Biochemist: The target is a bacterial SH3 domain-containing protein.

Target sequence: MVLEKIERVQEYRAMITQEILDRYDGVVRVWDTPRSAIDGGQVVDKLMQPTEVVVCEEEKDIYGSLPQRAKVRYGDGKEGWVLYQMISKLG

Starting nanobody, numbered sequentially along the chain: QVQLQESGGGLVQAGGSLRLSCAASGSTSSIDEMGWYRQAPGKEREFVAGIVARTTTSYADSVKGRFTISRDNDTVYLQMNSLKPEDTAVYYCAAVVFDSSSVSKPTIYWGQGTQVTVSS

Predicted starting complex, target first:
């Protein structure tokens, strides 16, 4: 039984805003997998300025109802996982 | 430097509950993640649960639905319910600190461990 779930979603735009950066000490970390460092995940990028992203996958909490992490594409073909609370959906 | 002090281990019957605590001290303002590993005799150390950014949780498949991780300031807790003999292990607290100059090189601090024994 899998209590946490990765789902491909209909793509949508989102933003790492300056407000988000200010709330999180100026940095949003991008991870190679939807796993924490203790669980073997690695940080592959740091976003330190407002950045528009496209969300293509979501990891849900153990109840399957709330996104916890999102897979984003940004820049010139970069991608990785960010905490869902560090993006703001556009439109 | 970060120091970790675990507590709350002990002996409990199968089906019972225990609550582990781990208090961090020292340079704690830079701790991004806290969590728990465990190691049973003759087995490799395995991930149990982690909490990132104080709110985002992860669990090993073997403990999902039975264990709950939470964090209050610099103390992390592991609530262990419906314990099984297979949960018998030394439980280690971990804390992760990222160097501001490095993207992919965290420092991980470990506690001394606390024994959990689940009897049938």
């Amino acid at each position: 039984m899998v209590l946490e779930k990765i789902e491909r979603v209909q793509e949508y735009r989102a933003m790492i805003t300056q407000e988000i950066l200010d709330r999180y000490d100026g940095v949003v970390r991008v991870w190679d997998t939807p796993r924490s460092a203790i669980d073997g995940g690695q940080v592959v990028d740091k976003l330190m300025q407002p950045t528009e992203v496209v969300v293509c996958e979501e990891e849900k909490d153990i109840y399957g109802s709330l996104p916890q992490r999102a897979k984003v594409r940004y820049g010139d073909g970069k991608e990785g996982w960010v905490l869902y609370q560090m993006i703001s959906k556009l439109g | 430097q970060v120091q970790l002090q675990e507590s709350g281990g002990g002996l409990v019957q199968a089906g019972g509950s225990l609550r582990l605590s781990c208090a961090a001290s020292g340079s704690t303002s830079s701790i991004d993640e806290m969590g728990w590993y465990r190691q049973a005799p003759g087995k490799e150390r395995e991930f149990v649960a982690g909490i990132v950014a104080r709110t985002t949780t992860s669990y090993a498949d073997s403990v999902k639905g039975r264990f709950t991780i939470s964090r209050d300031n610099d103390t992390v807790y592991l609530q262990m319910n419906s314990l099984k003999p297979e949960d018998t292990a030394v439980y280690y607290c971990a804390a992760v600190v990222f160097d501001s100059s490095s993207v992919s090189k965290p420092t991980i601090y470990w506690g001394q461990g606390t024994q959990v024994t689940v009897s049938s």

Structural biologist: Every structure here, and every gain, loss or tie, is computed rather than measured.

Biochemist: What is your best estimate for glutamate in place of the binder's Ser101: does it strengthen, weaken or preserve binding?

Structural biologist: Preserves it, by this estimate. This CDR3 serine only grazes the target's Lys46, and glutamate finds no lasting partner. The starting design remains our template, the best so far.

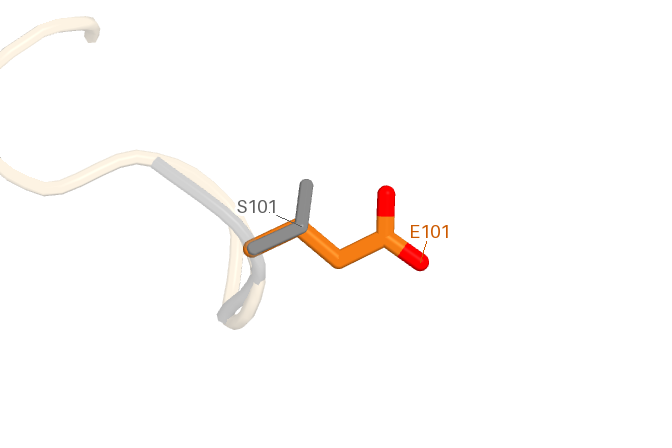
Glutamate in place of Ser101, with no target residue near enough to draw; close-ups show old side chains gray, new ones orange and target residues blue. Throughout, dashed lines are the polar contacts of just the one model drawn; the discussion ignores those that don't recur across predictions.

Biochemist: What is the predicted effect of tyrosine in place of Phe98, in CDR3?

Structural biologist: Positive. The ring still rests against the target's Arg29 and Trp31, though it leaves Val43. Elsewhere, binder Ser58 gains a hydrogen bond to target Asp39, while a bond to target Ser36 and some packing on Ile38 go. The added hydroxyl has no evident partner, so the cause is unclear. This mutant becomes the template.

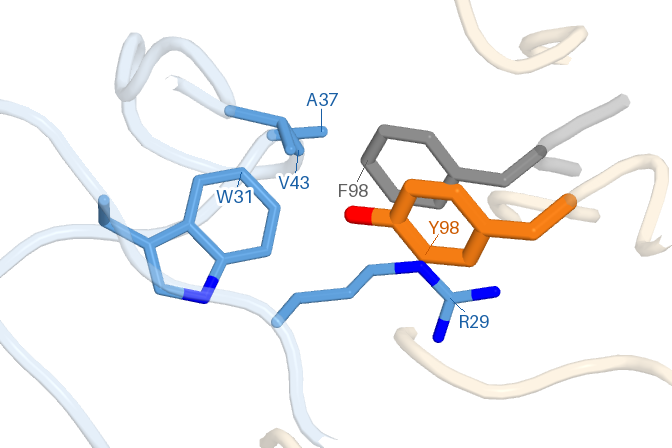
Tyrosine in place of Phe98, with target Arg29, Trp31, Ala37 and Val43.

Biochemist: With phenylalanine in place of Ala94, does the nanobody bind more or less avidly?

Structural biologist: Far less avidly, the prediction suggests, and no reliable complex emerges. Ala94, at the base of CDR3, lies just within reach of the target's Ile38, probably with no room for a ring.

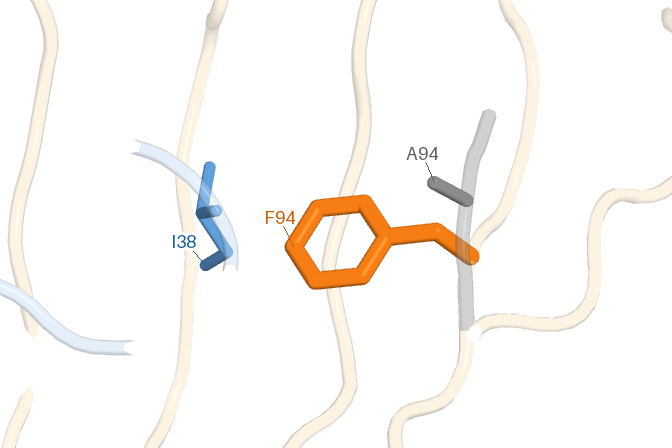
Phenylalanine in place of Ala94, with target Ile38.

Biochemist: Will the target be bound less tightly with asparagine in place of Gly50?

Structural biologist: Yes, much less tightly in the model, which cannot place the binder with confidence. This CDR2 glycine also skims the target's Ile38, and a polar amide may crowd that hydrophobic side chain.

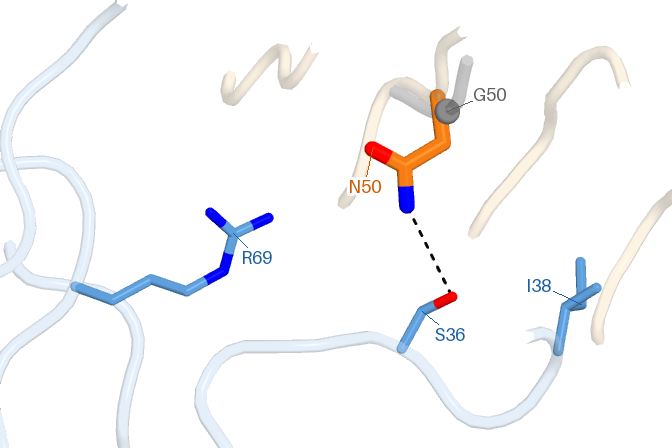
Asparagine in place of Gly50, with target Ser36, Ile38 and Arg69.

Biochemist: Would you estimate that glutamate in place of Thr56 strengthens, weakens or preserves binding?

Structural biologist: Weakens it greatly, by this estimate, leaving no dependable pose. From CDR2, the threonine packs against the target's Gln68 and Leu83 and hydrogen-bonds to Gln85. A longer, charged side chain probably suits that partly hydrophobic spot poorly.

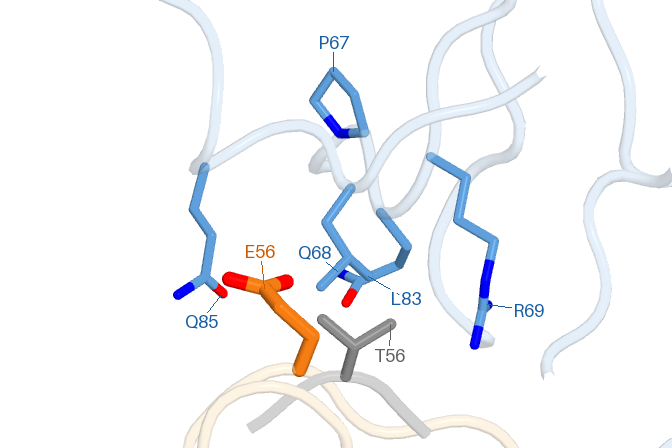
Glutamate in place of Thr56, with target Gln68, Arg69, Leu83 and Gln85.

Biochemist: Briefly, what is the computed effect of aspartate in place of Gly35, in CDR1?

Structural biologist: Strongly negative, with no convincing complex. Gly35 makes glancing contact with the target's Ile38, and a side chain here may take up space that the isoleucine needs.

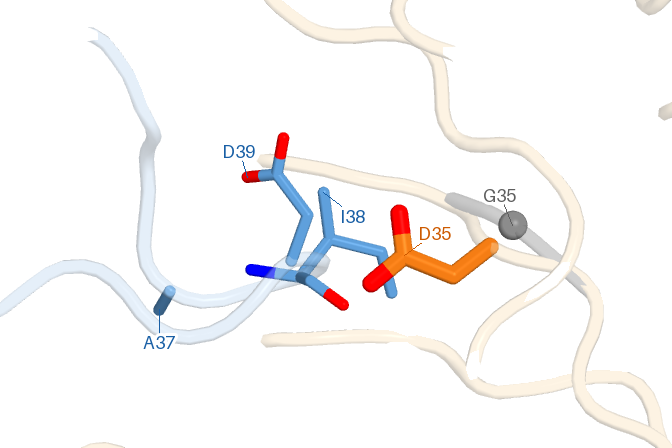
Aspartate in place of Gly35, laid onto the template's pose, with target Ala37, Ile38 and Asp39.

Biochemist: Is binding more or less avid with glycine in place of Tyr98?

Structural biologist: Much less avid, it seems from the model, and the pose becomes uncertain. Glycine removes the ring that covers the target's Arg29 and Trp31, both good partners for an aromatic face.

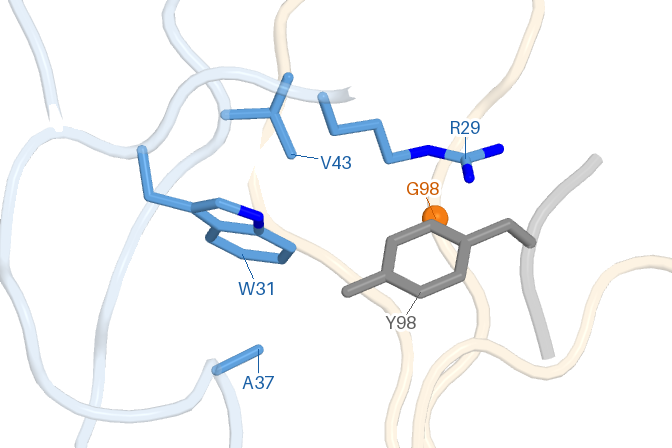
Glycine in place of Tyr98, with target Arg29, Trp31, Ala37 and Val43.

Biochemist: Does threonine in place of Val96 loosen the hold on the target?

Structural biologist: Yes, a great deal, as predicted; no trustworthy pose is found. This CDR3 valine sits against the target's Ala37 and Ile38. Threonine has nearly the same shape, so the likely trouble is a hydroxyl in a nonpolar contact.

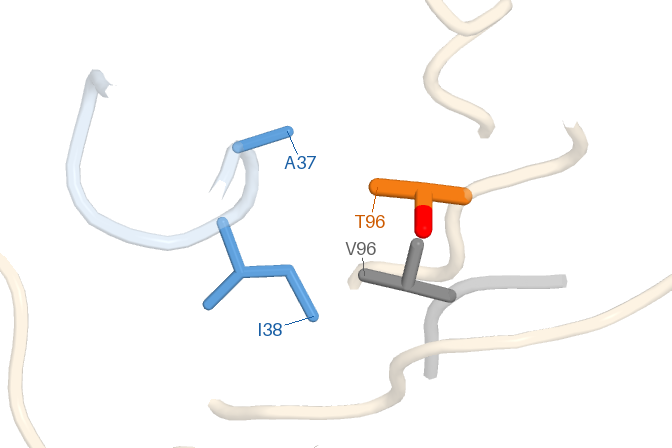
Threonine in place of Val96, with target Ala37 and Ile38.

Biochemist: What is your estimate for aspartate in place of Lys105: stronger, weaker or unchanged binding?

Structural biologist: Stronger, by this estimate. Neither residue at this CDR3 position touches the target steadily, and binder Asp32 loses its salt bridge to target Arg29, so the contacts don't explain the gain. The edit joins the template.

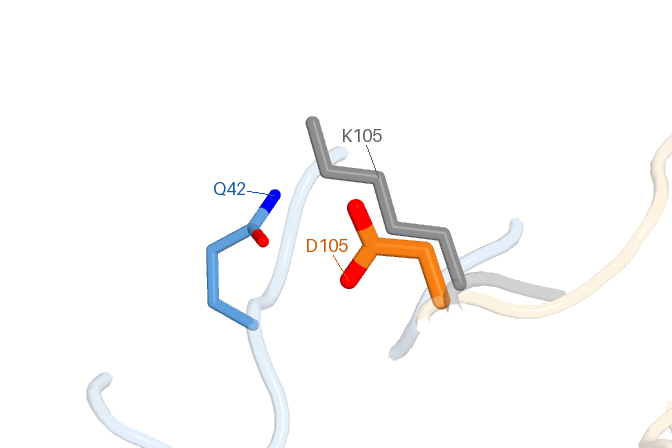
Aspartate in place of Lys105, with target Gln42.

Biochemist: In short, what effect is expected from threonine in place of Val52?

Structural biologist: Sharply negative, without a credible pose. In CDR2, Val52 packs against the target's Ser36 and Leu83. Trading a methyl for a hydroxyl probably spoils the hydrophobic contact with the leucine.

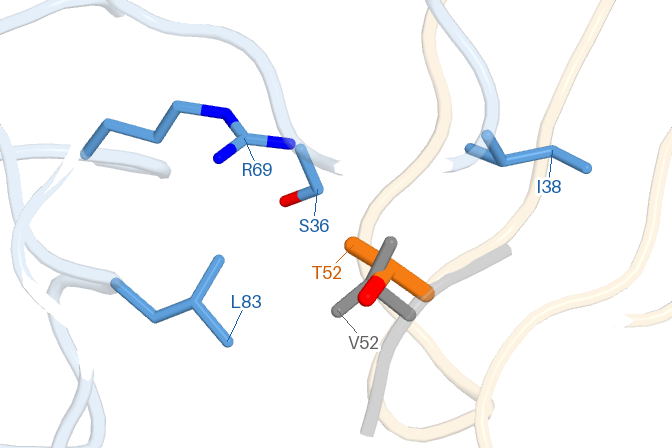
Threonine in place of Val52, with target Ser36, Ile38, Arg69 and Leu83.

Biochemist: Take isoleucine in place of Val52, leucine in place of Thr55 and asparagine in place of Ser58, all in CDR2. More or less avid?

Structural biologist: Far less avid, the computation suggests. Ile52 keeps the valine's contacts. Leu55 leans on the target's Gln85 where threonine hydrogen-bonds to it, and Asn58 bonds to target Arg69 instead of Asp39. Binder Thr56 also loses its packing on target Gln68. New contacts elsewhere apparently don't compensate, and no single edit can be blamed.

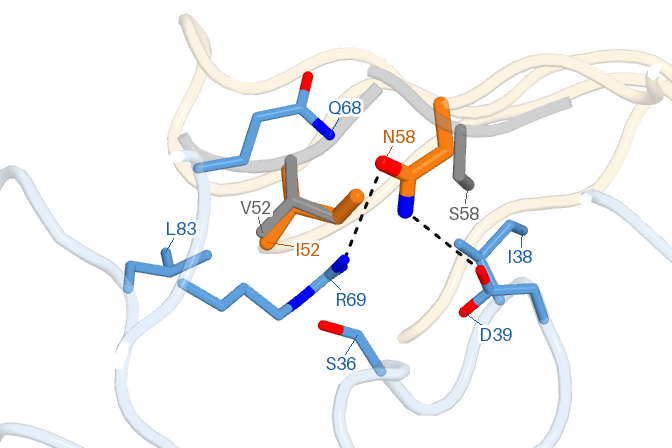
Isoleucine in place of Val52 and asparagine in place of Ser58, with target Ser36, Asp39, Arg69 and Leu83.

Biochemist: Is the target held less tightly with arginine in place of Gly50, serine in place of Thr56 and glutamate in place of Thr57?

Structural biologist: Yes, far less tightly, as modelled. Arg50 hydrogen-bonds to the target's Ser36 and forms a salt bridge with Asp39, but nears the like-charged Arg69. Ser56 gives up the packing on target Gln68 and Leu83, while Glu57 keeps the backbone bond to Gln68. The binder shifts, and its Glu33 loses hydrogen bonds to the backbone of target Ala37 and Ile38. The edits' separate shares are unknown.

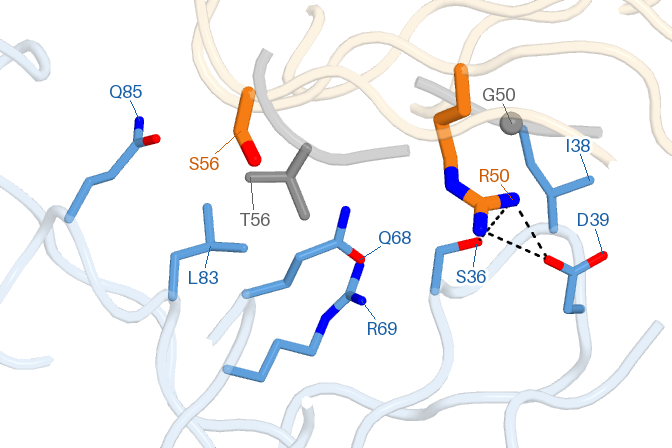
Serine in place of Thr56 and arginine in place of Gly50, with target Ser36, Asp39, Gln68, Arg69 and Leu83.

Biochemist: By your best estimate, does valine in place of Tyr98 strengthen, weaken or preserve binding?

Structural biologist: Weakens it severely, by this estimate, and no pose is convincing. Valine is hydrophobic, but presumably too short to cover the target's Arg29 and Trp31 as a flat ring does.

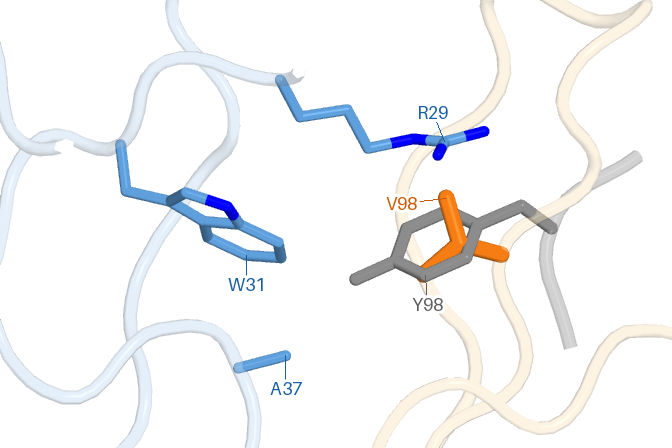
Valine in place of Tyr98, with target Arg29, Trp31 and Ala37.

Biochemist: A verdict on the predicted effect of phenylalanine in place of Pro106, in CDR3?

Structural biologist: Positive. Proline only brushes the target's Ala37, whereas phenylalanine packs against it, plausibly burying more nonpolar surface. Binder Asp105 now forms a salt bridge with target Arg29 and contacts Lys46, although binder Ser102 loses its backbone bond to that lysine and Asp32 nears the target's like-charged Asp25. This is the new template.

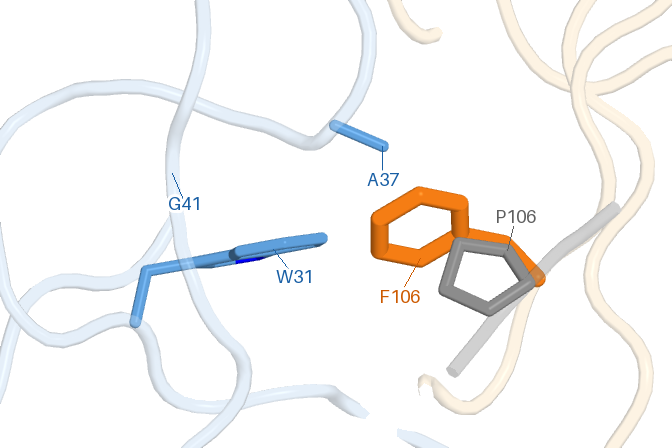
Phenylalanine in place of Pro106, with target Trp31, Ala37 and Gly41.

Biochemist: And with isoleucine in place of Phe106, is binding more or less avid?

Structural biologist: Much less avid, going by the model. Isoleucine scarcely reaches the target's Ala37, and binder Glu33 stops packing there too, though some packing on target Ile38 returns. The ring's reach seems to matter more than hydrophobicity alone.

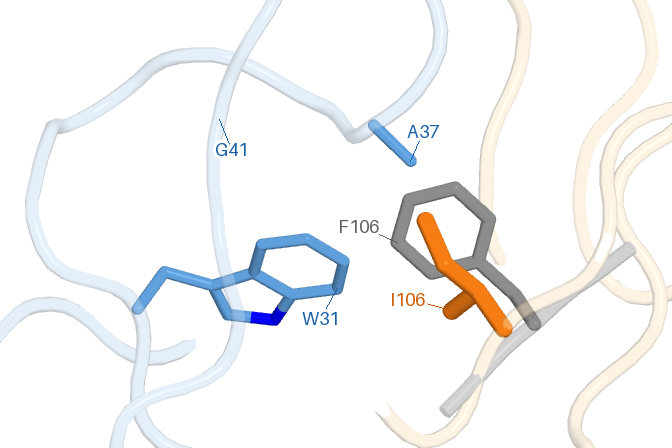
Isoleucine in place of Phe106, with target Trp31, Ala37 and Gly41.

Biochemist: Will binding be less tight with tyrosine in place of Arg54, phenylalanine in place of Tyr59 and phenylalanine in place of Ile108?

Structural biologist: No, tighter, according to the prediction. In CDR2, position 54 makes no steady contact either way, while position 59 trades a faint touch on the target's Glu4 for packing on Ile62. In CDR3, Phe108 settles against target Ala37 and Ile38, where isoleucine only skims Ala37. The added hydrophobic contact may outweigh the loss of binder Asp105's salt bridge, but no edit can be credited alone. All three enter the template.

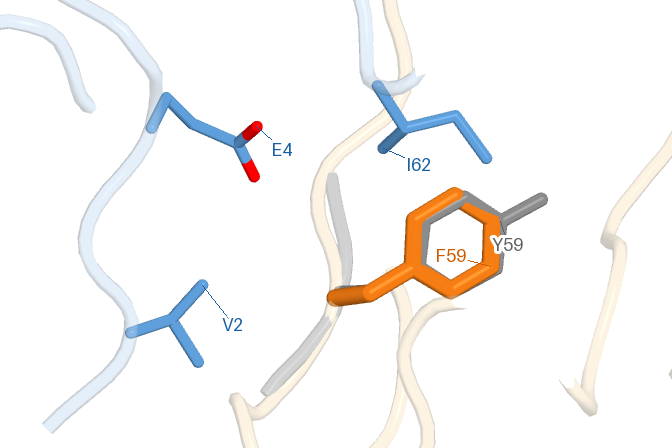
Phenylalanine in place of Tyr59, with target Val2, Glu4 and Ile62.

Biochemist: What would you estimate for serine in place of Ala53: is binding strengthened, weakened or preserved?

Structural biologist: Preserved, by this estimate. This CDR2 alanine lightly touches the target's Leu83 and Gln85. Serine adds a hydrogen bond to Gln85, perhaps worth little more than the bonds to water it replaces. The template keeps alanine.

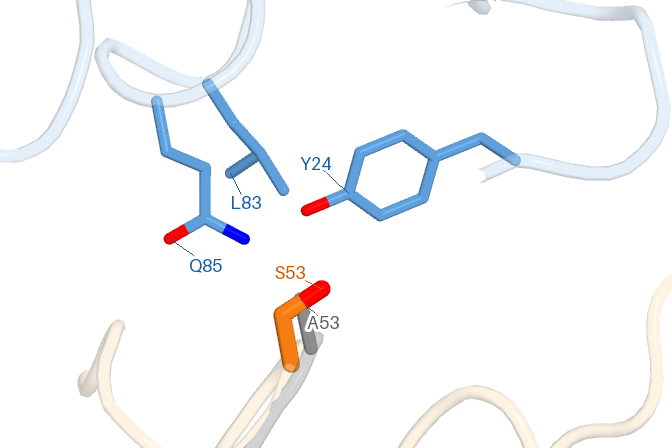
Serine in place of Ala53, with target Tyr24, Leu83 and Gln85.

Biochemist: In brief, what is the modelled effect of serine in place of Gly35?

Structural biologist: Very negative, with no reliable pose. Even a small, uncharged side chain fares like aspartate, suggesting that space beside the target's Ile38 is the constraint.

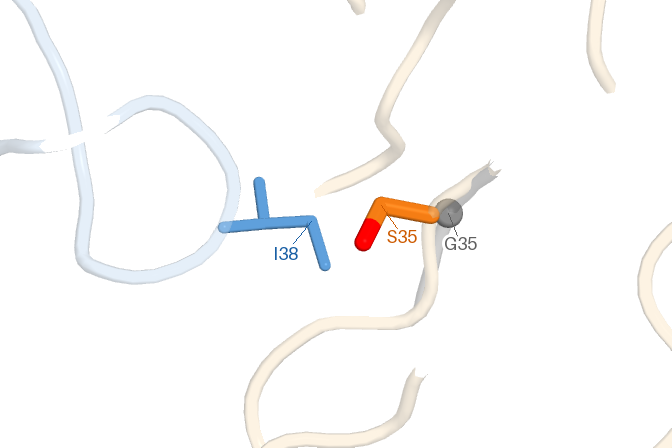
Serine in place of Gly35, laid onto the template's pose, with target Ile38.

Biochemist: Is binding more or less avid with arginine in place of Gly35, isoleucine in place of Tyr98 and proline in place of Val103?

Structural biologist: Far less avid, the model suggests, and it settles on no dependable complex. Arginine adds bulk near the target's Ile38, and isoleucine removes the ring from target Arg29 and Trp31; both positions already look sensitive. Val103, in CDR3, only grazes the target from Val43 to Lys46, and proline's own effect can't be separated.

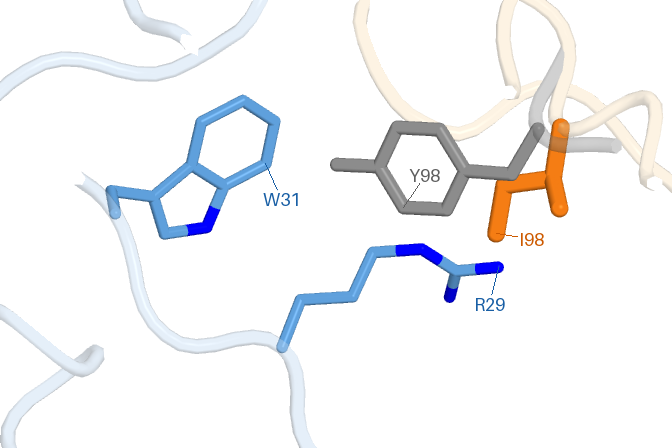
Isoleucine in place of Tyr98, laid onto the template's pose, with target Arg29 and Trp31.

Biochemist: Which design comes out best overall?

Structural biologist: The current template, carrying Tyr54, Phe59, Tyr98, Asp105, Phe106 and Phe108. It has a confidently modelled interface and is predicted to bind far better than the starting nanobody.

Its sequence: QVQLQESGGGLVQAGGSLRLSCAASGSTSSIDEMGWYRQAPGKEREFVAGIVAYTTTSFADSVKGRFTISRDNDTVYLQMNSLKPEDTAVYYCAAVVYDSSSVSDFTFYWGQGTQVTVSS

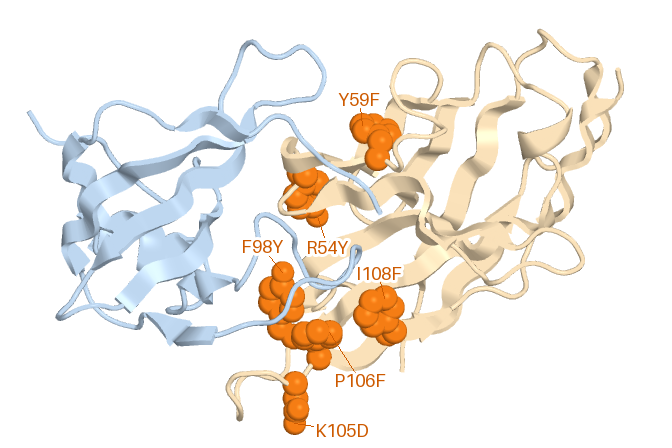
The whole final complex, target pale blue and binder pale orange, with side chains that differ from the start as orange spheres.

Biochemist: So what does this target want from a binder?

Structural biologist: The predictions favor a close, nonpolar fit around the target's loop at Ala37 and Ile38, supplied by binder Phe47, Val96, Phe106 and Phe108, with Glu33 and Tyr37 hydrogen-bonding to that loop's backbone. Beside it, they favor glycine at binder positions 35 and 50 and alanine at 94.

On the target's strands, they favor an aromatic ring, preferably Tyr98, against Arg29 and Trp31, and the binder's Val52 and Thr56 against Leu83. Binder Ser58 bonds to target Asp39, Phe59 meets target Ile62, and Asp105 is preferred to lysine for unclear reasons.

They disfavor bulk near the target's Ile38, hydroxyls replacing methyls at binder positions 52 and 96, glutamate at 56, and loss of the rings at 98 and 106. An extra hydrogen bond or salt bridge is no guarantee of better predicted binding.